Researcher: The target is a type II toxin-antitoxin RelE/ParE family toxin from Rhizobiaceae, with this sequence: MAYRLRPSAEGDIYSIMSYIGQKNPRAALAWQDEIFRTFDLLADLPGIGIERTIGRGKLLFFPKDGYLIFFRRSGRHIEILRVLHGARDWGRLFR

The starting binder is this nanobody: QLQLQESGPGLVKPSETLSLTCTVSGGSVLIHRHYWGWIRQPPGKGLEWIGHISLVGFTVYNPSLENRVTISVDTSKNQFSLKLSSVTAADTAVYYCARSRLSGSGEIEVDYRGQGTLVTVSS

Predicted structure:
């Protein structure tokens, strides 16, 4: 199963990498490698993720290293919607 | 099989901008766990890393060059590019485009490299 990123998720990743990389560019690269590895895992293992029903759809999230990965399953692939800090109130963002 | 090919002028005048393009064939630049970048080898010297860019636009440049270098990706053309401004004779080198990844040891490793193109900075 493959994954795709929404532009919003790409922007989230860029912003997180810029934050980390201000002090340690190598740590930003390591973080990027780990997050994309995690996307591969989520695409390969259909039972992974915490499910939450929002409106008419189902939203999945997966915690990784202080961040939450928000995604949905779409046919034969997953779609990465957002990558956000774990302390935020995400219920309000998806209403 | 993935192939990388450099293109651009072989001669650039001092103070001008060196501009090179790398065309990727046999594969796509749309790959998130790799970085697209440039290295160079001045005559009689070792390889010098210039910088790289990830698909999300995150760049890392050699600190000695960072105020003069720009690397960008054009996903629609399956290409990435180098611009190096305000060149001098010291920028004469063979320039290689490359794809890199982070190794298990945490080092950046080139896994594909172009053939290289000589750029001479001369009046």
């Amino acid at each position: 199963m493959a994954y795709r990123l929404r532009p919003s998720a790409e922007g989230d990743i860029y912003s997180i990498m810029s934050y980390i990389g201000q002090k340690n560019p190598r740590a930003a690269l390591a973080w990027q490698d780990e997050i994309f590895r995690t996307f591969d895992l989520l695409a390969d293992l259909p039972g992974i993720g915490i499910e939450r029903t929002i409106g008419r759809g189902k939203l999945l999230f997966f915690p990784k290293d202080g961040y939450l990965i928000f995604f949905r399953r779409s046919g034969r692939h997953i779609e990465i919607l957002r990558v956000l800090h774990g302390a935020r109130d995400w219920g309000r963002l998806f209403r | 099989q993935l192939q990388l090919q450099e293109s651009g002028p072989g001669l650039v005048k001092p103070s001008e901008t060196l501009s090179l393009t790398c065309t990727v064939s046999g594969g796509s630049v749309l790959i998130h766990r790799h970085y697209w970048g440039w290295i160079r080898q001045p005559p009689g010297k070792g390889l010098e890393w210039i910088g790289h860019i990830s698909l999300v636009g995150f760049t890392v440049y050699n600190p000695s060059l960072e105020n003069r270098v720009t690397i960008s990706v054009d996903t629609s053309k399956n290409q990435f590019s180098l611009k190096l401004s305000s060149v001098t004779a010291a920028d004469t080198a063979v320039y290689y485009c490359a794809r890199s990844r982070l190794s298990g040891s945490g080092e950046i490793e080139v896994d594909y490299r172009g053939q290289g193109t000589l750029v001479t900075v001369s009046s």

How does it sit on the toxin?

Modeller: All structures and changes in binding here are computed, not measured. Numbering runs sequentially along each chain, with no antibody scheme.

The nanobody lies against a helical face. In CDR1, His32 and Arg33 touch target Phe36, Arg33 forms a salt bridge with target Asp33, and Tyr35 meets target Leu29. In CDR2, Ser54 hydrogen-bonds to target Gln32, while Val56, Phe58 and Val60 cover a largely nonpolar patch. In CDR3, Leu102 rests on target Leu29 and Ala30, and Gly106 and Glu107 hold target Arg26.

Researcher: If the candidate with R33W and E107W were made, would it lose grip on the target?

Modeller: Yes, its grip is predicted to loosen, so the starting design remains the incumbent, our best so far. Binder Arg33 and Glu107 pair with target Asp33 and Arg26, and tryptophan can replace neither charge. The candidate has no reliable pose, and either substitution could be responsible.

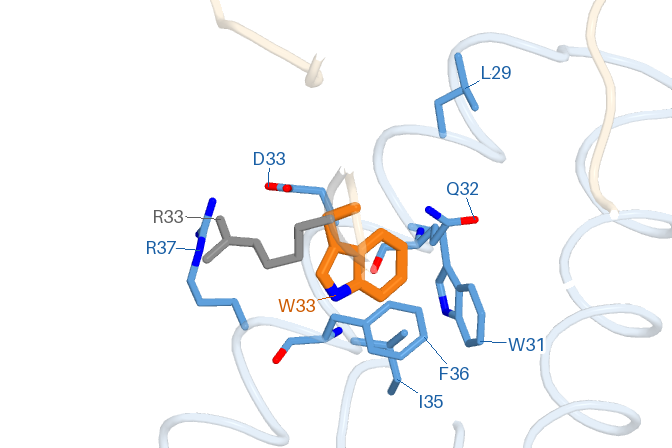
R33W is overlaid on the earlier pose near target Asp33, Phe36 and Arg37, with the old side chain gray, the new one orange and target residues blue. The close-ups each come from a single predicted structure, whose polar contacts are dashed; a bond that most other predictions lack is treated as absent in the text.

Researcher: If V60L went into the binder, would the complex be more or less stable?

Modeller: About equally stable in the prediction, so the incumbent stays. Both side chains lean on target Pro25, and leucine's extra carbon appears to add little.

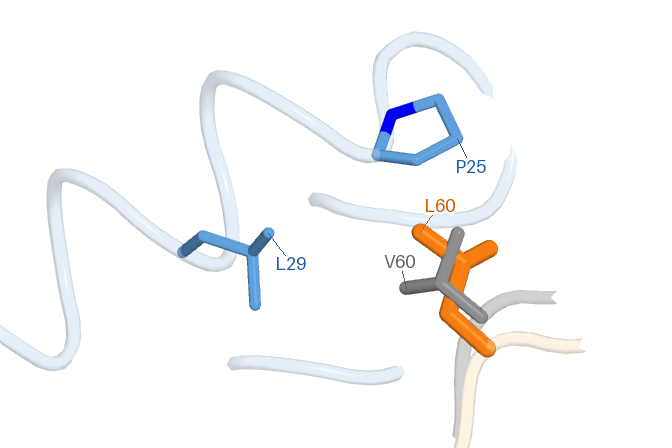
V60L is shown beside target Pro25 and Leu29.

Researcher: In the model, do L102Y and E107T tighten or loosen the complex?

Modeller: They loosen it and are dropped. A larger aromatic replaces the leucine against target Leu29 and Ala30, and threonine cannot keep the salt bridge to target Arg26. Crowding or lost charge could matter, but the new placement is uncertain.

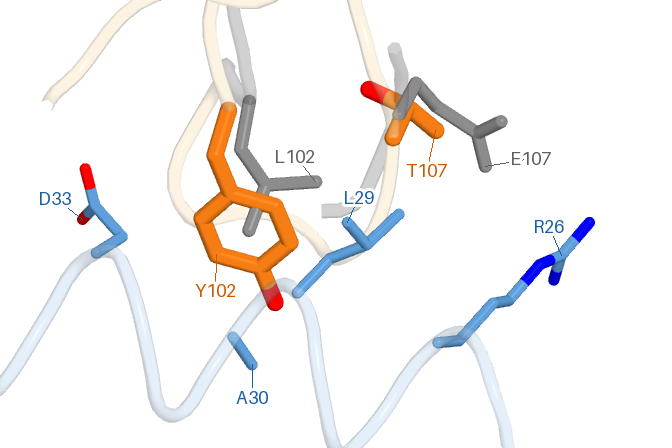
L102Y and E107T are shown with target Arg26, Leu29 and Ala30.

Researcher: Would an H32N candidate lose grip?

Modeller: Yes, its modelled grip loosens, so histidine stays. Binder His32 lies against target Phe36 and makes a backbone hydrogen bond to target Gln32. Asparagine yields no trustworthy pose. Since it still offers a backbone, the missing ring is the likelier cause.

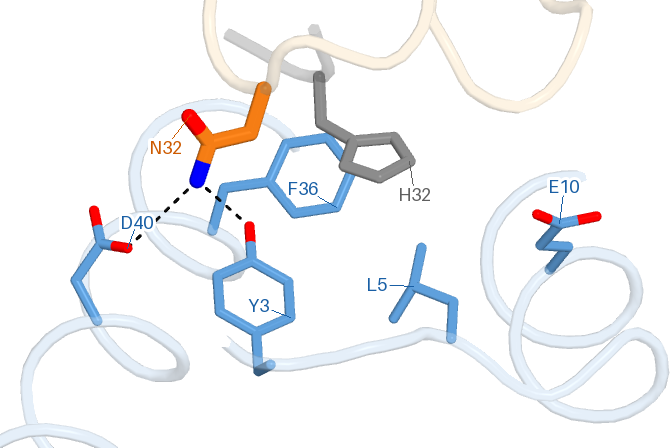
H32N is shown near target Tyr3 and Phe36.

Researcher: With V56W, would the complex be more or less stable?

Modeller: Less stable, by prediction, and the incumbent stands. Binder Val56 fits against target Ile13, whereas the tryptophan candidate cannot be placed with confidence. The indole may be too bulky for that spot.

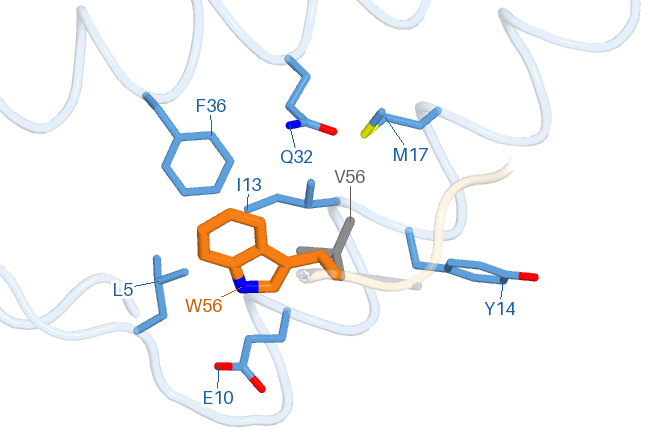
V56W is shown among target Glu10, Ile13, Tyr14 and Met17.

Researcher: Does G106L tighten or loosen the computed complex?

Modeller: It loosens it, so glycine is retained. The backbone of binder Gly106 hydrogen-bonds to target Arg26, and with leucine no clear arrangement emerges. Perhaps a branched, nonpolar side chain suits this part of CDR3 poorly.

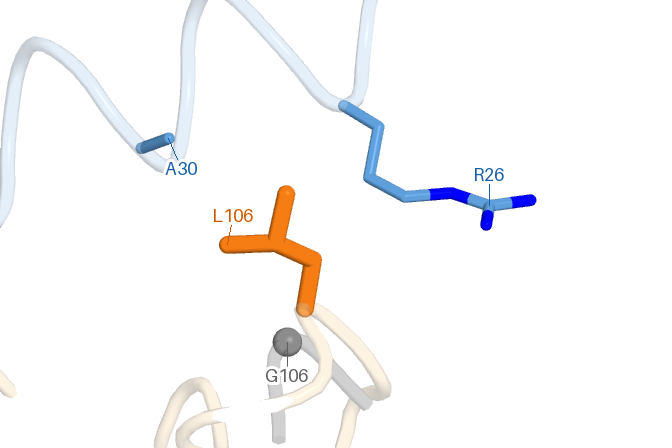
G106L is shown beside target Arg26 and Ala30.

Researcher: If S54T and L55F were made together, would the binder lose grip?

Modeller: No, its predicted grip tightens, and this becomes the incumbent. Binder Thr54 keeps serine's hydrogen bond to target Gln32 and, with an added methyl, also presses against that residue. Binder Phe55 reaches target Glu10, where leucine had no lasting contact. Both add packing, so neither can take sole credit.

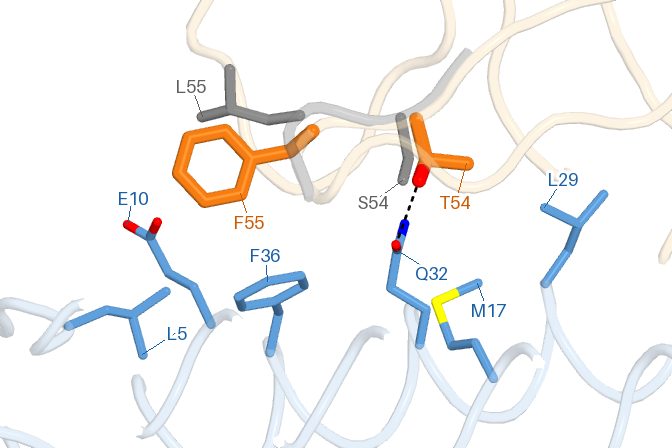
S54T and L55F are shown with target Glu10, Gln32 and Phe36.

Researcher: Would adding E109I make the complex more or less stable?

Modeller: About equally stable in the model, so it is not kept. Neither side chain at this CDR3 position steadily touches the target. Binder Phe55 gains contact with target Leu5, without evident benefit.

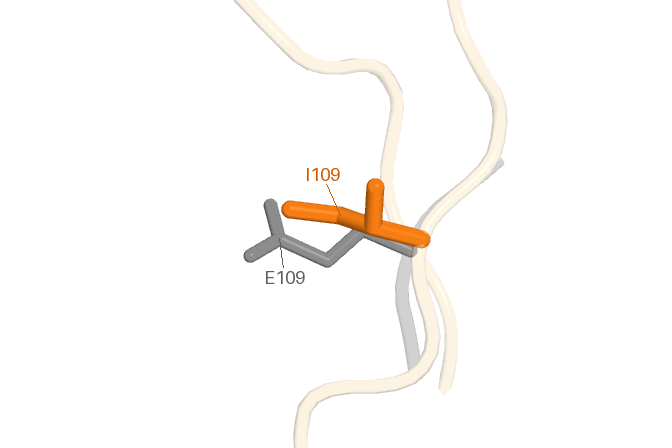
E109I is shown with no target residue close enough to draw.

Researcher: In the model, does F58V tighten or loosen the complex?

Modeller: It loosens it greatly and is discarded. In the incumbent, binder Phe58 spreads over target Tyr14, Met17, Ser18, Gly21, Ala28 and Leu29. Valine is probably too small to span that surface, and the candidate finds no convincing pose.

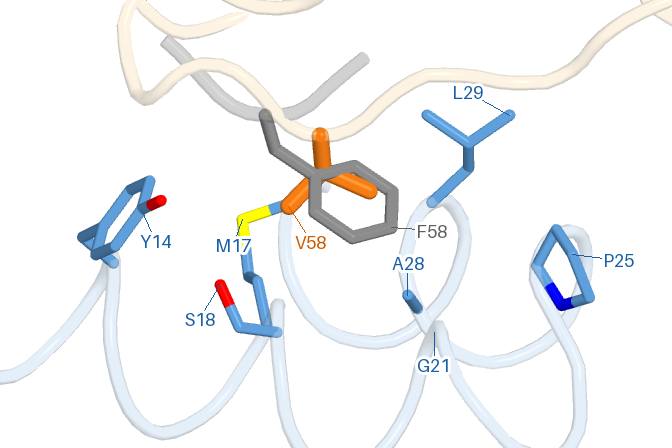
F58V is shown facing target Tyr14, Met17, Ser18 and Ala28.

Researcher: Would a candidate carrying R33V and V56Y lose grip?

Modeller: Yes, its grip is expected to loosen sharply, so the incumbent holds. Binder Arg33 sits near the like charge of target Arg37, but replacing it sacrifices the salt bridge to target Asp33. Tyrosine may also crowd target Glu10, Ile13 and Tyr14, which binder Val56 now touches. The pose is unresolved, and the two effects cannot be separated.

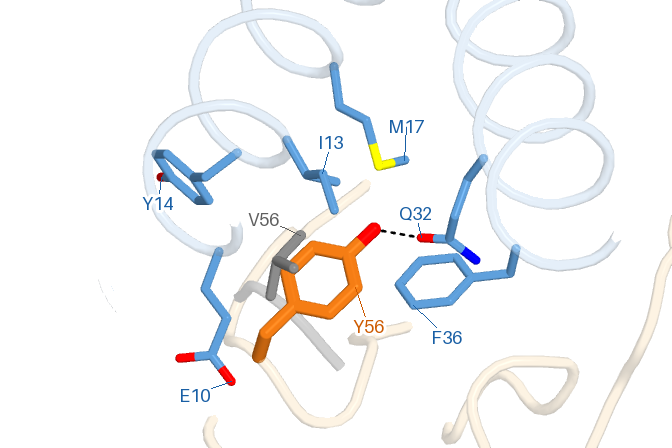
V56Y is shown near target Glu10, Ile13 and Tyr14.

Researcher: If W36S went in, would the complex be more or less stable?

Modeller: More stable, as computed, making this the incumbent. Neither residue at this CDR1 position has a steady target contact. Elsewhere, binder Arg33 gains packing against target Asp33, binder Phe55 moves from target Glu10 to Phe36, and binder Glu107 loses its salt bridge to target Arg26. The loops may settle differently, but the contacts do not clearly explain the gain.

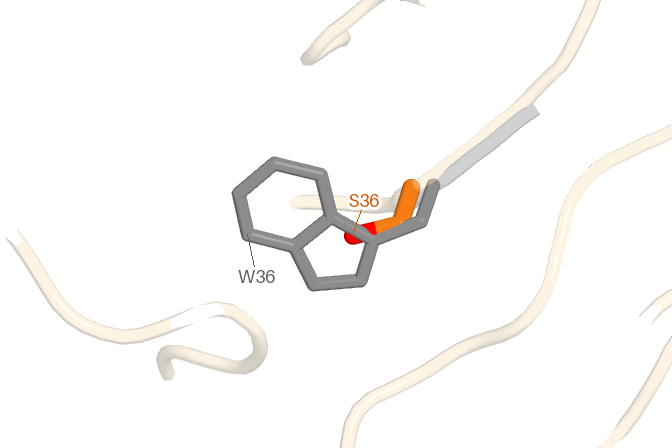
W36S is shown with no target residue within drawing range.

Researcher: Does G106E tighten or loosen the modelled complex?

Modeller: Neither; it is essentially unchanged, and glycine stays. Glutamate preserves the backbone hydrogen bond to target Arg26 without adding a salt bridge. The position evidently accepts a side chain, so leucine's trouble probably lay in its shape or greasiness.

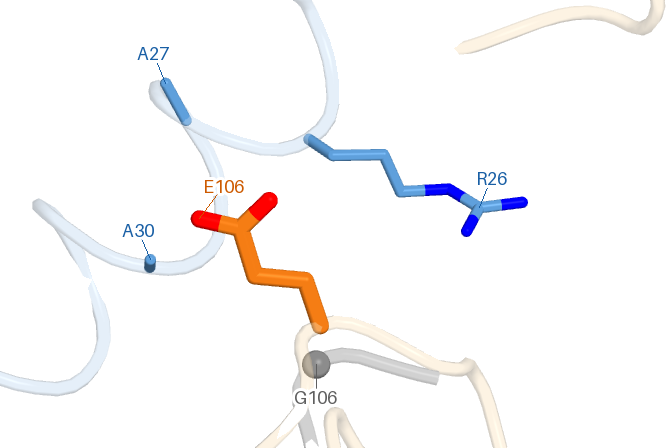
G106E is shown beside target Arg26, Ala27 and Ala30.

Researcher: If the F58W candidate were made, would it lose grip?

Modeller: No, its grip is predicted to tighten, and it takes over as incumbent. Binder Trp58 keeps phenylalanine's current contacts with target Tyr14, Met17, Ser18 and Ala28, extends to Gly21, Pro25 and Leu29, and hydrogen-bonds to Ser18. A broader ring with an NH donor seems well matched to this patch. Binder Glu107 also regains its salt bridge to target Arg26, while binder Val60 loses touch with target Leu29.

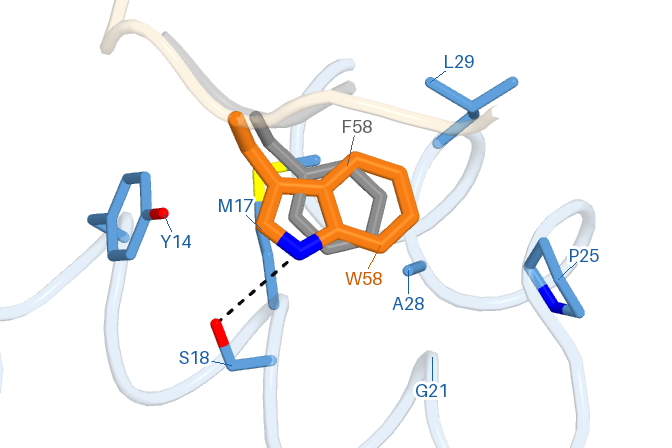
F58W is shown against target Tyr14, Met17, Ser18, Pro25 and Leu29.

Researcher: Would F55S leave the complex more or less stable?

Modeller: About equally stable, by prediction, so phenylalanine remains. Binder Phe55 rests on target Phe36, whereas serine only grazes target Gln32 and Phe36. The ring looks dispensable here, which hints that S54T mattered in the earlier pair, though the surrounding design has since changed.

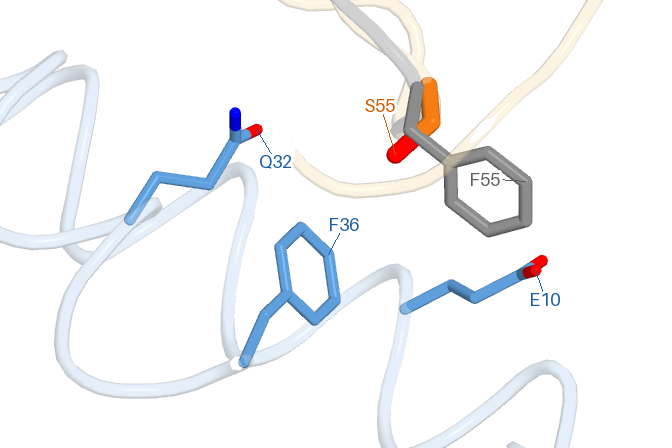
F55S is shown near target Glu10, Gln32 and Phe36.

Researcher: In the model, do Y35L and L102D tighten or loosen the complex?

Modeller: They loosen it severely, and neither is kept. Binder Tyr35 touches target Leu29 and hydrogen-bonds to target Asp33, a bond leucine's side chain cannot make. Binder Leu102 covers target Arg26, Leu29 and Ala30, where aspartate would bring charge onto mostly nonpolar surface. Either could hurt, and there is no dependable pose to consult.

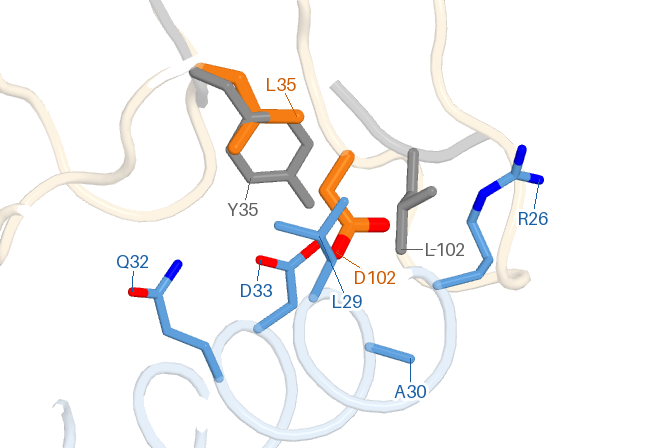
Y35L and L102D are overlaid on the earlier pose near target Arg26, Leu29, Ala30 and Asp33.

Researcher: Would the binder lose grip with V56L and L102K?

Modeller: Yes, its computed grip is far looser, leaving the incumbent in place. Leucine may fit less neatly than valine against target Glu10, Ile13 and Tyr14, while lysine would put positive charge beside target Arg26. Both are inferences, since the candidate's position is uncertain.

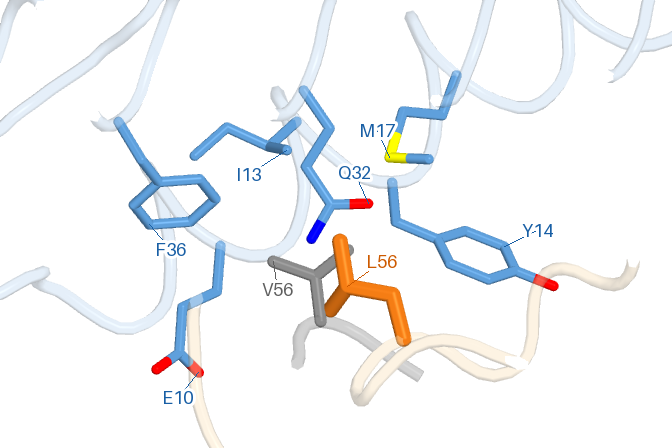
V56L is shown among target Glu10, Ile13 and Tyr14.

Researcher: With Y35R and F55N, would the complex be more or less stable?

Modeller: Much less stable in the prediction, so both are set aside. The substitutions remove the rings lying against target Leu29 and Phe36, along with the hydroxyl bonded to target Asp33, and no credible pose results. Because binder position 55 tolerates serine, Y35R is the stronger suspect, though it is not isolated.

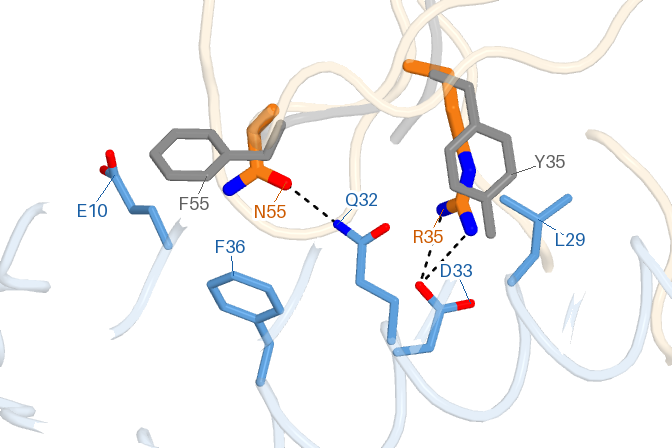
Y35R and F55N are shown with target Leu29, Gln32, Asp33 and Phe36.

Researcher: Which design is best overall?

Modeller: The one carrying W36S, S54T, L55F and F58W, which has a confidently modelled interface and is predicted to bind far better than the start. Its sequence is: QLQLQESGPGLVKPSETLSLTCTVSGGSVLIHRHYSGWIRQPPGKGLEWIGHITFVGWTVYNPSLENRVTISVDTSKNQFSLKLSSVTAADTAVYYCARSRLSGSGEIEVDYRGQGTLVTVSS

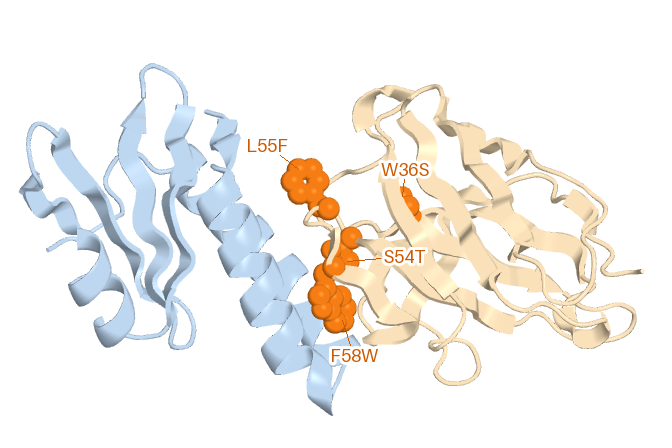
The whole final complex is shown with the target pale blue, the binder pale orange and the side chains that differ from the start as orange spheres.

Researcher: What does this target want from a binder?

Modeller: The predictions favor a broad aromatic at binder position 58, preferably tryptophan, covering the patch around target Met17 and bonding to target Ser18. Nearby, they favor compact valine at 56 and a small hydroxyl-bearing residue at 54, with threonine meeting target Gln32. Serine is preferred over tryptophan at binder position 36, apparently indirectly.

They also favor keeping the binder's His32 ring against target Tyr3 and Phe36, its Tyr35 bonded to target Asp33, and its nonpolar Leu102 over target Leu29 and Ala30. Binder Arg33 and Glu107 look worth retaining, although their salt bridges come and go, and Arg33 ends with packing contacts only. The evidence for positions 33, 35, 54, 102 and 107 comes from paired substitutions.

Binder positions 55, 60 and 109 show some tolerance. The predictions argue against shrinking 58, enlarging 56, putting leucine at 106 and, less certainly, placing either charge at 102.